# Substitutions in a nanobody binder against a plant proteinase inhibitor

The target is a proteinase inhibitor from flowering plants (Mesangiospermae), possibly one domain of the full protein. The binder is a nanobody, a single-domain antibody whose loops CDR2 and CDR3 supply most of this interface. All structures here are computed models, and the direction of every binding change is also a computational prediction, unconfirmed by measurement. Residues are numbered sequentially along each chain shown, not by an antibody scheme.

Target sequence: MGDECQGKNSWPELVGFDGQTAAARIESENPNVNAIVVQEGFNVTTDYRCDRVWVWVSKAGKVTETPIIG

Starting design: EVQLVESGGGLVQPGGSLRLSCAASGFTSSIYVMAWFRQAPGKEREGVSGIDTGHGILYYADSVKGRFTISSDNAKNTVYLQMNSLRPEDTAVYYCARGDSTEYRGVLESDMAYWGKGTLVTVSS

Folding the sequences together gives this model.
Amino acid sequence: MGDECQGKNSWPELVGFDGQTAAARIESENPNVNAIVVQEGFNVTTDYRCDRVWVWVSKAGKVTETPIIG
Amino acid sequence: EVQLVESGGGLVQPGGSLRLSCAASGFTSSIYVMAWFRQAPGKEREGVSGIDTGHGILYYADSVKGRFTISSDNAKNTVYLQMNSLRPEDTAVYYCARGDSTEYRGVLESDMAYWGKGTLVTVSS
Repeated sequence: MGDECQGKNSWPELVGFDGQTAAARIESENPNVNAIVVQEGFNVTTDYRCDRVWVWVSKAGKVTETPIIG
Repeated sequence: EVQLVESGGGLVQPGGSLRLSCAASGFTSSIYVMAWFRQAPGKEREGVSGIDTGHGILYYADSVKGRFTISSDNAKNTVYLQMNSLRPEDTAVYYCARGDSTEYRGVLESDMAYWGKGTLVTVSS
């Protein structure tokens, strides 16, 4: 599991950032992931993926929790 | 030139079903995010369900998961919302919305570039 998730895996410094800005920075810092912005209130898949980072945002579009690989 | 048109709303009894359609025209990209939002009287508009064709992701609000199913027919440029087991609290004007940037990733209401005019769903006994 850990051997498949290469590179930076957590972005606590992006909480409060604009979601699209955060997503672009995540993908720049780890080219192996897709950073996907999602507004709070939606359900997403519960599977674990090394190529995905969920960027949870408020209705105002600001990151509400630490983005992490999963 | 670009247009989103919702249809399929109406009056239904609790426990009933409706299928909403969102027909899109004038769009040139096959990669997009499209989503359904709803607004009940006196409440903020809220997300219901979404589809991201670029990443193959379906989104559902907690309140509708298991009852509503989003799907698309790319040949008809139409996204559907099948609403089963309808409840009075599902009563709202339902809007379809679409992002139109190939750089857009995910579902966020404020990032939706195009909106339909809405279709009314009333669930009442």

In the starting design, CDR3 lies along the target strand that includes Val37 and Gln39. Binder Arg105 pairs its charge with target Glu27, and binder Asp111 hydrogen-bonds to target Gln20. The backbones of binder Arg105 and Val107 bond to the strand's backbone, while binder Leu108 rests against target Gln39, Val57, Lys59 and Gly61. In CDR2, binder His55, Ile57 and Tyr59 cover a greasy patch that includes target Ile36, Val38, Phe42 and Trp54. At the framework edge, binder Glu44 forms a salt bridge with target Lys59, and binder Tyr60, Asp62 and Lys65 meet target Asn43.

Each candidate below is compared with the running best, which at first is the starting design.

## 1. Candidate 1: positions 59, 108 and 110

The substitutions are tyrosine 59 to tryptophan, leucine 108 to phenylalanine and serine 110 to proline. Together they are predicted to bind more weakly, and the running best stands. Before the change, Tyr59 covers target Val38, Phe42 and Val44, Leu108 has its broad contact, and Ser110 only grazes target Lys59. The model places none of the new side chains reliably, so the contacts do not explain the drop.

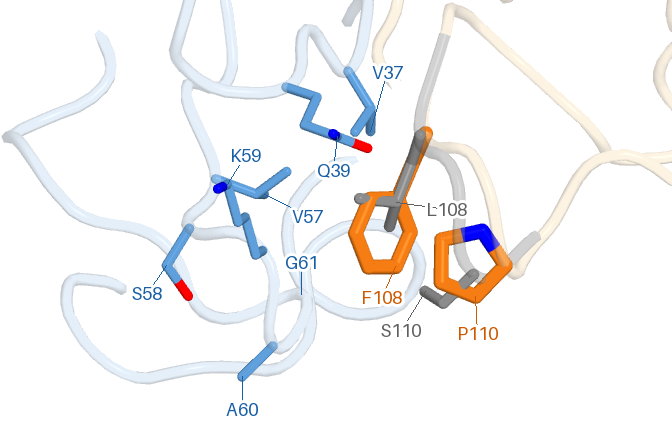
Leucine 108 to phenylalanine and serine 110 to proline, with the old side chains gray, the new ones orange, and target Val37, Gln39, Val57, Ser58, Lys59, Ala60 and Gly61 blue. In every panel, a dashed line is a polar contact in that particular model; the text counts only contacts that most of the models share.

## 2. Candidate 2: positions 57 and 108

This candidate combines isoleucine 57 to valine with leucine 108 to phenylalanine. It scores below the running best, which is kept. Ile57 had rested against target Ile36 and Trp54; valine is also greasy but smaller, and may fill that patch less well. Neither new side chain has a dependable position in the model, so this remains tentative and the two effects cannot be separated.

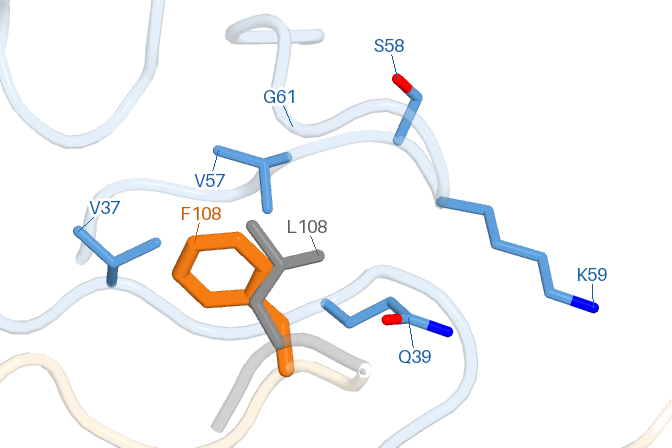
Leucine 108 to phenylalanine, shown with target Val37, Gln39, Val57, Ser58, Lys59 and Gly61.

## 3. Candidate 3: positions 106 and 111

Glycine 106 becomes aspartate and aspartate 111 becomes serine. The pair is predicted to destabilize the complex strongly, so neither is carried forward. Gly106 has only slight contact with target Ile36 and Val37, while Asp111 hydrogen-bonds to target Gln20. A charged side chain at 106 probably suits those greasy neighbors poorly, although the new residues are not placed with confidence.

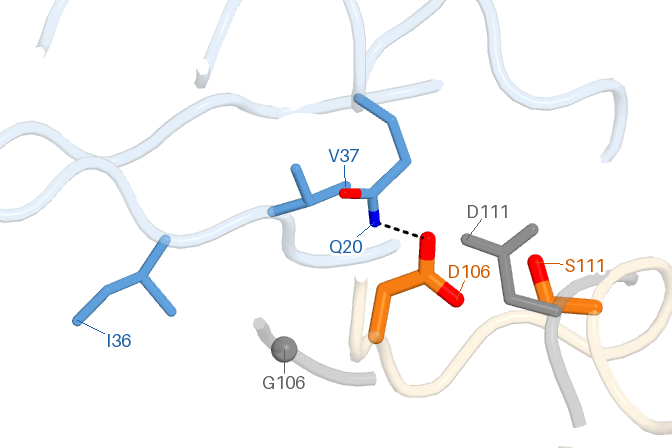
Glycine 106 to aspartate and aspartate 111 to serine, shown with target Gln20, Ile36 and Val37.

## 4. Candidate 4: positions 50, 57 and 111

With glycine 50 to alanine, isoleucine 57 to leucine and aspartate 111 to tyrosine, the candidate is predicted to bind more tightly and becomes the running best. Ala50 still only grazes target Phe42, and Leu57 keeps target Trp54 but not Ile36. The clearest gain is at 111, where the tyrosine side chain hydrogen-bonds to the backbone of target Gln20 and also rests against Gln20 and Val37. Its larger aromatic ring plausibly adds contact that aspartate could not, though the three effects are not isolated.

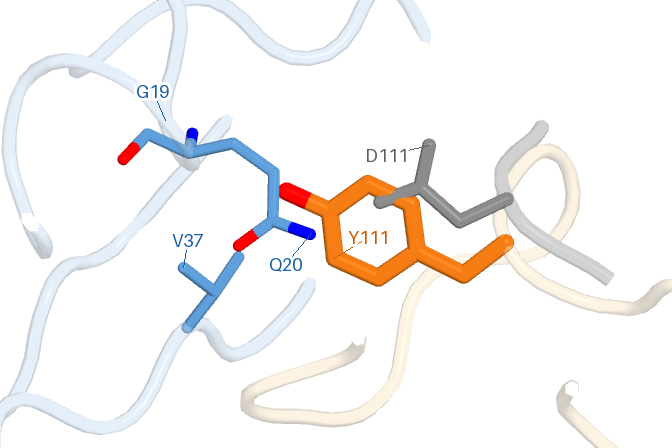
Aspartate 111 to tyrosine, shown with target Gly19, Gln20 and Val37.

## 5. Candidate 5: positions 59 and 104

Tyrosine 59 to valine and tyrosine 104 to arginine give a candidate that scores below the running best. In that design Tyr59 covers target Val38, Phe42, Val44 and Trp54; Val59 retains only Phe42, probably because it is smaller and has no ring. Tyr104 had little more than a glancing contact with target Gln20, and Arg104 has no steady one. Binder Tyr111 also loses its packing against Gln20. The running best is unchanged.

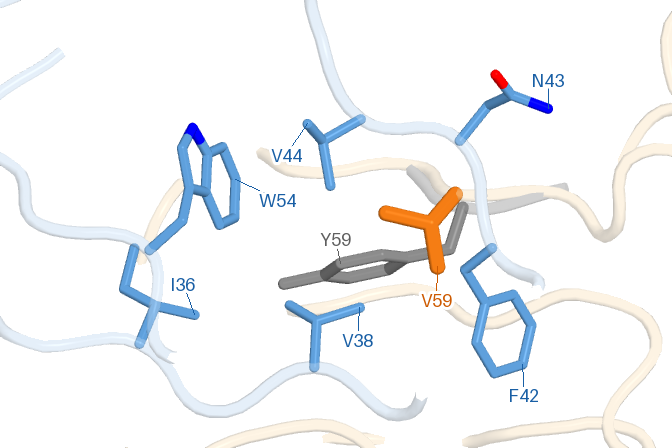
Tyrosine 59 to valine, shown with target Ile36, Val38, Phe42, Asn43, Val44 and Trp54.

## 6. Candidate 6: positions 104 and 107

Here tyrosine 104 becomes asparagine and valine 107 becomes tyrosine. The result scores far below the running best and is set aside. Val107 pairs backbone to backbone with target Val37 and Gln39 while its small side chain rests on target Phe42. Tyrosine may be too large for that space, but the model leaves both new residues uncertain.

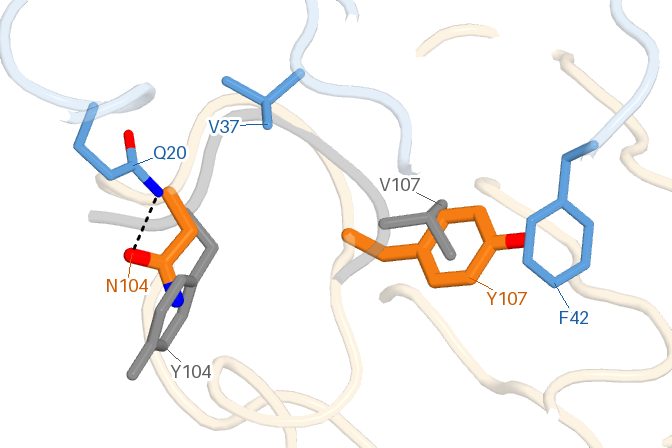
Valine 107 to tyrosine and tyrosine 104 to asparagine, shown with target Gln20, Val37 and Phe42.

## 7. Candidate 7: positions 57 and 59

Leucine 57 to tryptophan and tyrosine 59 to threonine are predicted to destabilize the complex by a large margin. Trp57 touches both target Ile36 and Trp54, more than Leu57 did. Thr59, however, keeps only target Phe42 of the patch Tyr59 had covered, a loss that fits its small, non-aromatic side chain. Binder Val107 gains target Val38, while binder His55 loses Ile36. Neither substitution is retained.

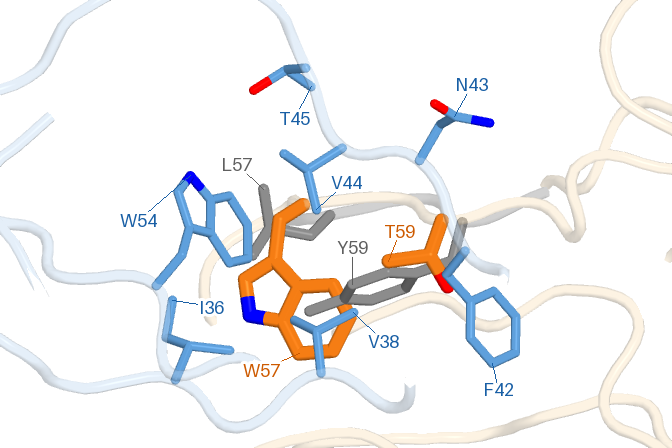
Tyrosine 59 to threonine and leucine 57 to tryptophan, shown with target Ile36, Val38, Phe42, Asn43, Val44, Thr45 and Trp54.

## 8. Candidate 8: positions 104 and 108

The substitutions are tyrosine 104 to leucine and leucine 108 to alanine. This candidate scores above the running best and replaces it, carrying both forward with Ala50, Leu57 and Tyr111. Direct contact actually falls: Leu104 has no steady partner, and Ala108 only brushes target Gln39 and Val57. Elsewhere, binder Ala50 settles on target Phe42, Leu57 regains Ile36, and Arg105 reaches Gln20. A smaller residue at 108 may let its neighbors fit better, but the two changes are not separated.

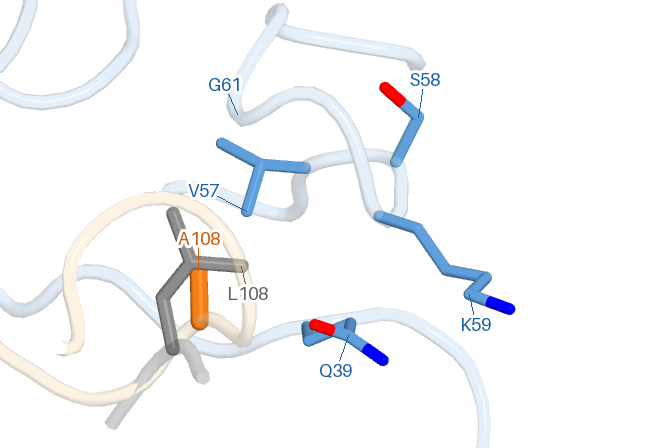
Leucine 108 to alanine, shown with target Gln39, Val57, Ser58, Lys59 and Gly61.

## 9. Candidate 9: positions 103, 108 and 111

Glutamate 103 to tyrosine, alanine 108 to phenylalanine and tyrosine 111 to asparagine together are predicted to bind more weakly. Phe108 gains wide contact with target Gln20, Val37, Gln39, Val57 and Gly61. Against that, Asn111 keeps a hydrogen bond to Gln20 but loses the tyrosine's bonds to the backbone of Gly19 and Gly61 and its packing, as expected of a shorter side chain without a ring. Tyr103 finds no steady contact, and binder Arg105 no longer rests on target Gln20, Ala23 and Ala24. The running best remains.

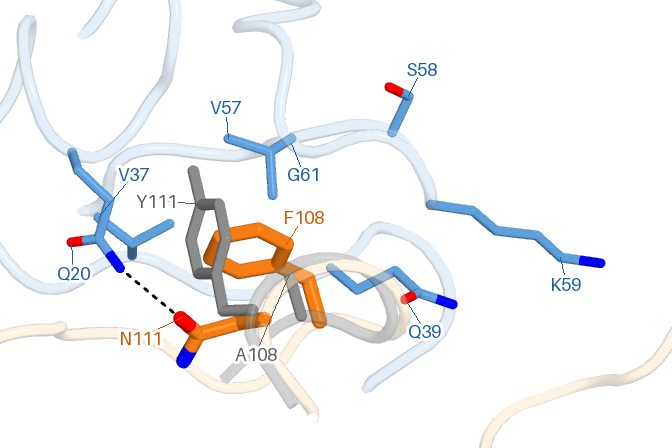
Alanine 108 to phenylalanine and tyrosine 111 to asparagine, shown with target Gln20, Val37, Gln39, Val57, Ser58, Lys59 and Gly61.

## 10. Candidate 10: positions 105 and 107

Arginine 105 to isoleucine and valine 107 to tyrosine yield a candidate far below the running best, which is kept. Arg105 had joined a salt bridge with target Glu27 to packing on Gln20, Ala23 and Ala24. Ile105 has no charge to offer Glu27 and is left with a backbone hydrogen bond to Gln20. Tyr107 preserves the backbone pairing with target Val37 and Gln39 but gives up Val38, so the larger loss of contact is at 105.

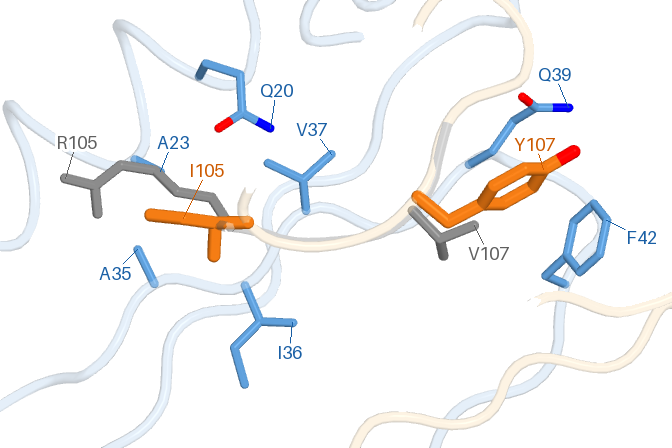
Arginine 105 to isoleucine and valine 107 to tyrosine, shown with target Gln20, Ala23, Ala35, Ile36, Val37, Gln39 and Phe42.

## 11. Candidate 11: positions 50 and 57

When alanine 50 becomes valine and leucine 57 becomes phenylalanine, the complex is predicted to be heavily destabilized. Val50 still rests on target Phe42, while Phe57 keeps Ile36 and loses Trp54. Binder Tyr59 and Val107 both lose target Val38. The added bulk may disturb this closely filled patch, though which substitution matters more is unknown. Ala50 and Leu57 stay.

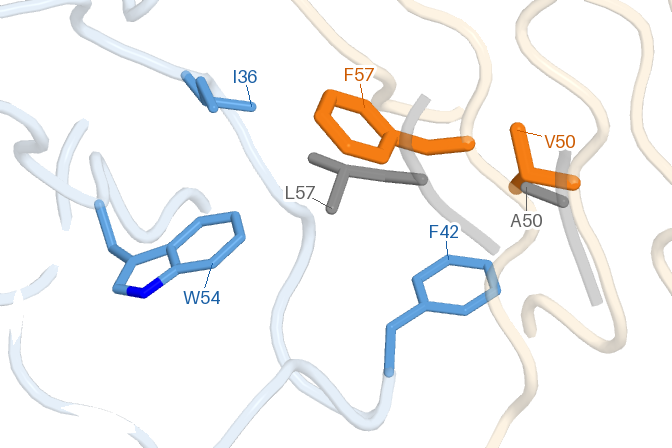
Leucine 57 to phenylalanine and alanine 50 to valine, shown with target Ile36, Phe42 and Trp54.

## 12. Candidate 12: positions 59 and 111

Tyrosine 59 to leucine and tyrosine 111 to glutamine produce a candidate that scores below the running best. Leu59 holds target Val38 and Phe42 but not Val44 or Trp54. Gln111 rests on Gln20 alone, without the tyrosine's hydrogen bonds to the backbone of Gly19, Gln20 and Gly61. Both changes remove an aromatic ring, a plausible common cause of the lost contact. The running best is not replaced.

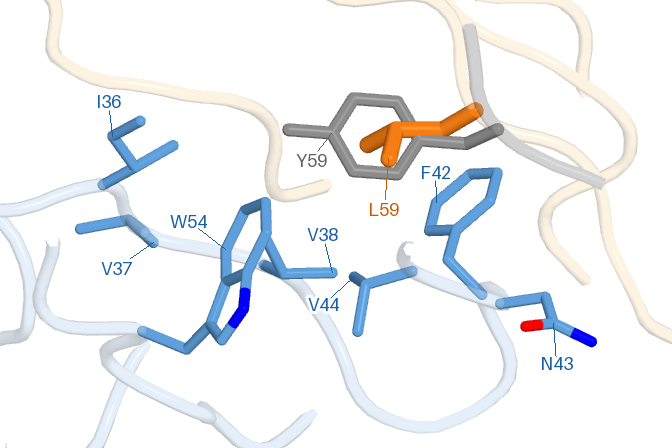
Tyrosine 59 to leucine, shown with target Ile36, Val37, Val38, Phe42, Asn43, Val44 and Trp54.

## 13. Candidate 13: positions 57, 106 and 111

This candidate carries leucine 57 to serine, glycine 106 to aspartate and tyrosine 111 to glutamate. It is predicted to bind much more weakly, and all three are dropped. Serine is small and polar, a likely poor match for target Ile36 and Trp54, where Leu57 rests. No new side chain is reliably placed, so the share of each change is unresolved.

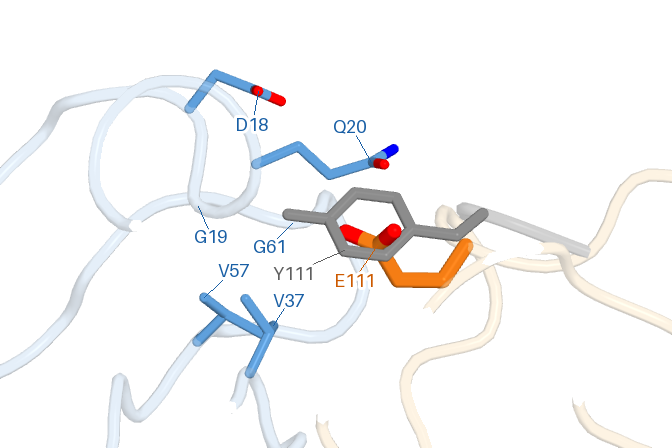
Tyrosine 111 to glutamate, with the variant laid onto the earlier design's pose, shown with target Asp18, Gly19, Gln20, Val37, Val57 and Gly61.

## 14. Candidate 14: positions 105, 106 and 111

Arginine 105 to tyrosine, glycine 106 to glutamine and tyrosine 111 to valine put the candidate far below the running best. Tyr105 only skims target Ile36 and Val37; being uncharged, it cannot restore the salt bridge with Glu27. Gln106 gains contact with target Gln20 and Val37, but Val111 has no steady partner. The salt bridge between binder Glu44 and target Lys59 also disappears. Nothing is carried forward.

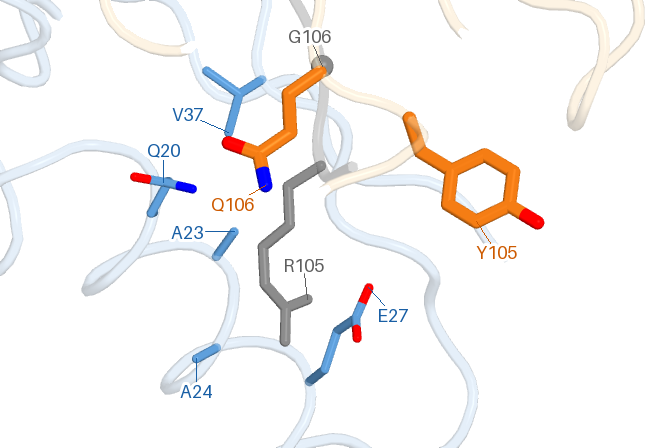
Arginine 105 to tyrosine and glycine 106 to glutamine, shown with target Gln20, Ala23, Ala24, Glu27 and Val37.

## 15. Candidate 15: positions 55, 103 and 107

Histidine 55 to arginine, glutamate 103 to glycine and valine 107 to isoleucine leave the predicted binding essentially unchanged, and the running best is retained. Arg55 still rests on target Ile36, and Gly103 grazes Gln20 as Glu103 did. Ile107 keeps the backbone pairing and target Phe42 but loses Val38, a modest shift in keeping with two similar greasy side chains. Binder Leu57 loses Trp54.

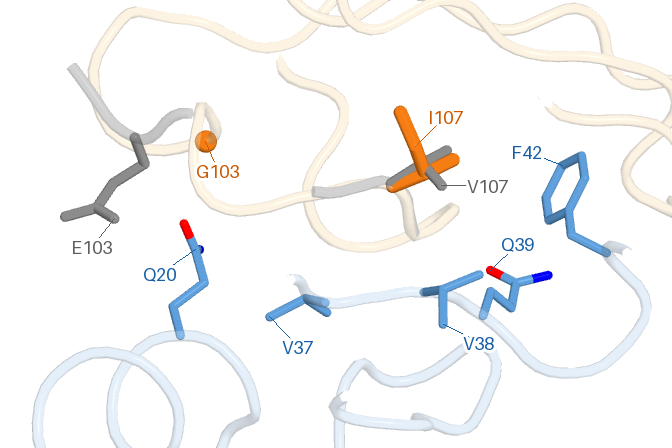
Valine 107 to isoleucine and glutamate 103 to glycine, shown with target Gln20, Val37, Val38, Gln39 and Phe42.

## 16. Candidate 16: positions 57 and 109

Leucine 57 to phenylalanine with glutamate 109 to arginine is predicted to destabilize the complex severely. Glu109 forms a salt bridge with target Lys59 and a backbone hydrogen bond to Gln39. Arginine would set positive charge near positive charge, a likely penalty, although neither new residue has a trustworthy position. Leu57 and Glu109 are kept.

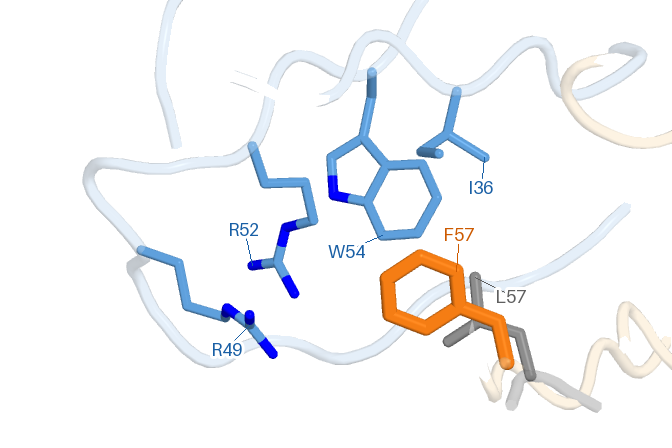
Leucine 57 to phenylalanine, shown with target Ile36, Arg49, Arg52 and Trp54.

## 17. Candidate 17: positions 57 and 105

Leucine 57 to phenylalanine, now paired with arginine 105 to leucine, scores below the running best. Phe57 holds target Ile36 and Trp54 and adds Arg52, so its own contacts do not account for the drop. Leu105 has no steady contact, and without a charge it cannot pair with target Glu27. Binder Ser110 also loses hydrogen bonds to target Lys59 and Ala60. The running best stays in place.

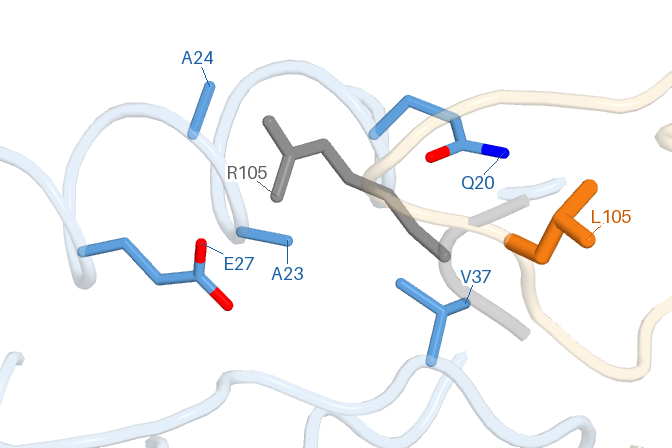
Arginine 105 to leucine, shown with target Gln20, Ala23, Ala24, Glu27 and Val37.

## 18. Candidate 18: positions 106 and 111

Glycine 106 to threonine and tyrosine 111 to histidine are predicted to bind more weakly. Thr106 gains a hydrogen bond to target Gln20 and rests on Gln20 and Val37. His111 keeps only packing on Gln20; it is aromatic but smaller than tyrosine, which may be why it misses Val37 and Gly61. Binder Glu44 loses its salt bridge with target Lys59, though binder Glu109 gains contacts there and at Gln39. Neither substitution is adopted.

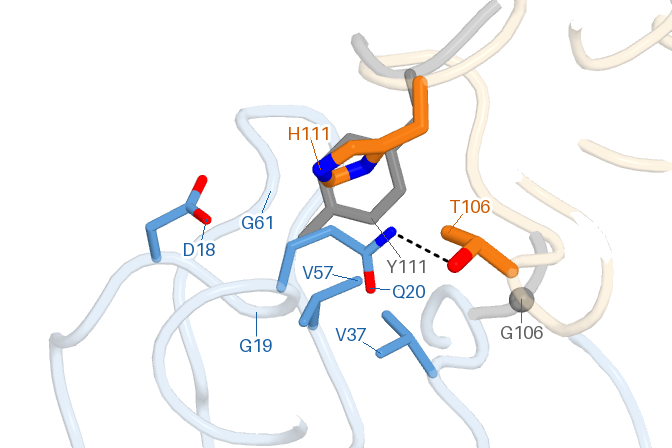
Tyrosine 111 to histidine and glycine 106 to threonine, shown with target Asp18, Gly19, Gln20, Val37, Val57 and Gly61.

## The overall best design

The overall best is candidate 8, which differs from the starting design by Ala50, Leu57, Leu104, Ala108 and Tyr111. It is predicted to bind far more tightly than the start, and its modelled interface is moderately confident.

Final design: EVQLVESGGGLVQPGGSLRLSCAASGFTSSIYVMAWFRQAPGKEREGVSAIDTGHGLLYYADSVKGRFTISSDNAKNTVYLQMNSLRPEDTAVYYCARGDSTELRGVAESYMAYWGKGTLVTVSS

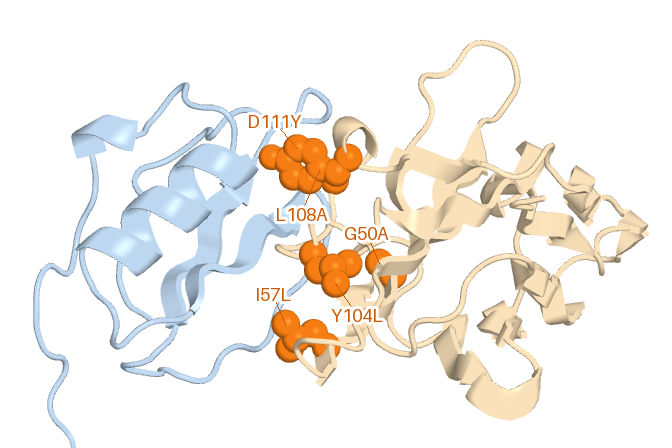
The whole final complex, with the target pale blue, the binder pale orange, and the side chains that differ from the start as orange spheres.

## What this target wants from a binder

The predictions favor an arginine at binder position 105, where it can pair with target Glu27 and rest on the nearby helix. Isoleucine, tyrosine and leucine all score lower there, each alongside another change. They also favor tyrosine at 111, whose side chain reaches the backbone of target Gly19, Gln20 and Gly61; asparagine, glutamine, glutamate, valine and histidine all fall short, again in combinations.

For the greasy patch around target Ile36, Val38, Phe42 and Trp54, the predictions favor tyrosine at 59 and leucine at 57. Small replacements at 59 lose contact, and phenylalanine at 57 never appears in an improved candidate, even where its contacts look good. Position 107 favors a compact greasy residue: valine or isoleucine appears acceptable, tyrosine does not. Glutamate at 109 suits target Lys59, and the one charge reversal tried there does poorly.

Side chains at 106 are best avoided: aspartate, glutamine and threonine all accompany losses, even when they add contacts. Phenylalanine at 108 is likewise unpromising, while alanine there belongs to the best design. Because substitutions were always made together, these preferences are strongest where several combinations agree, and a new contact alone is no assurance of better predicted binding.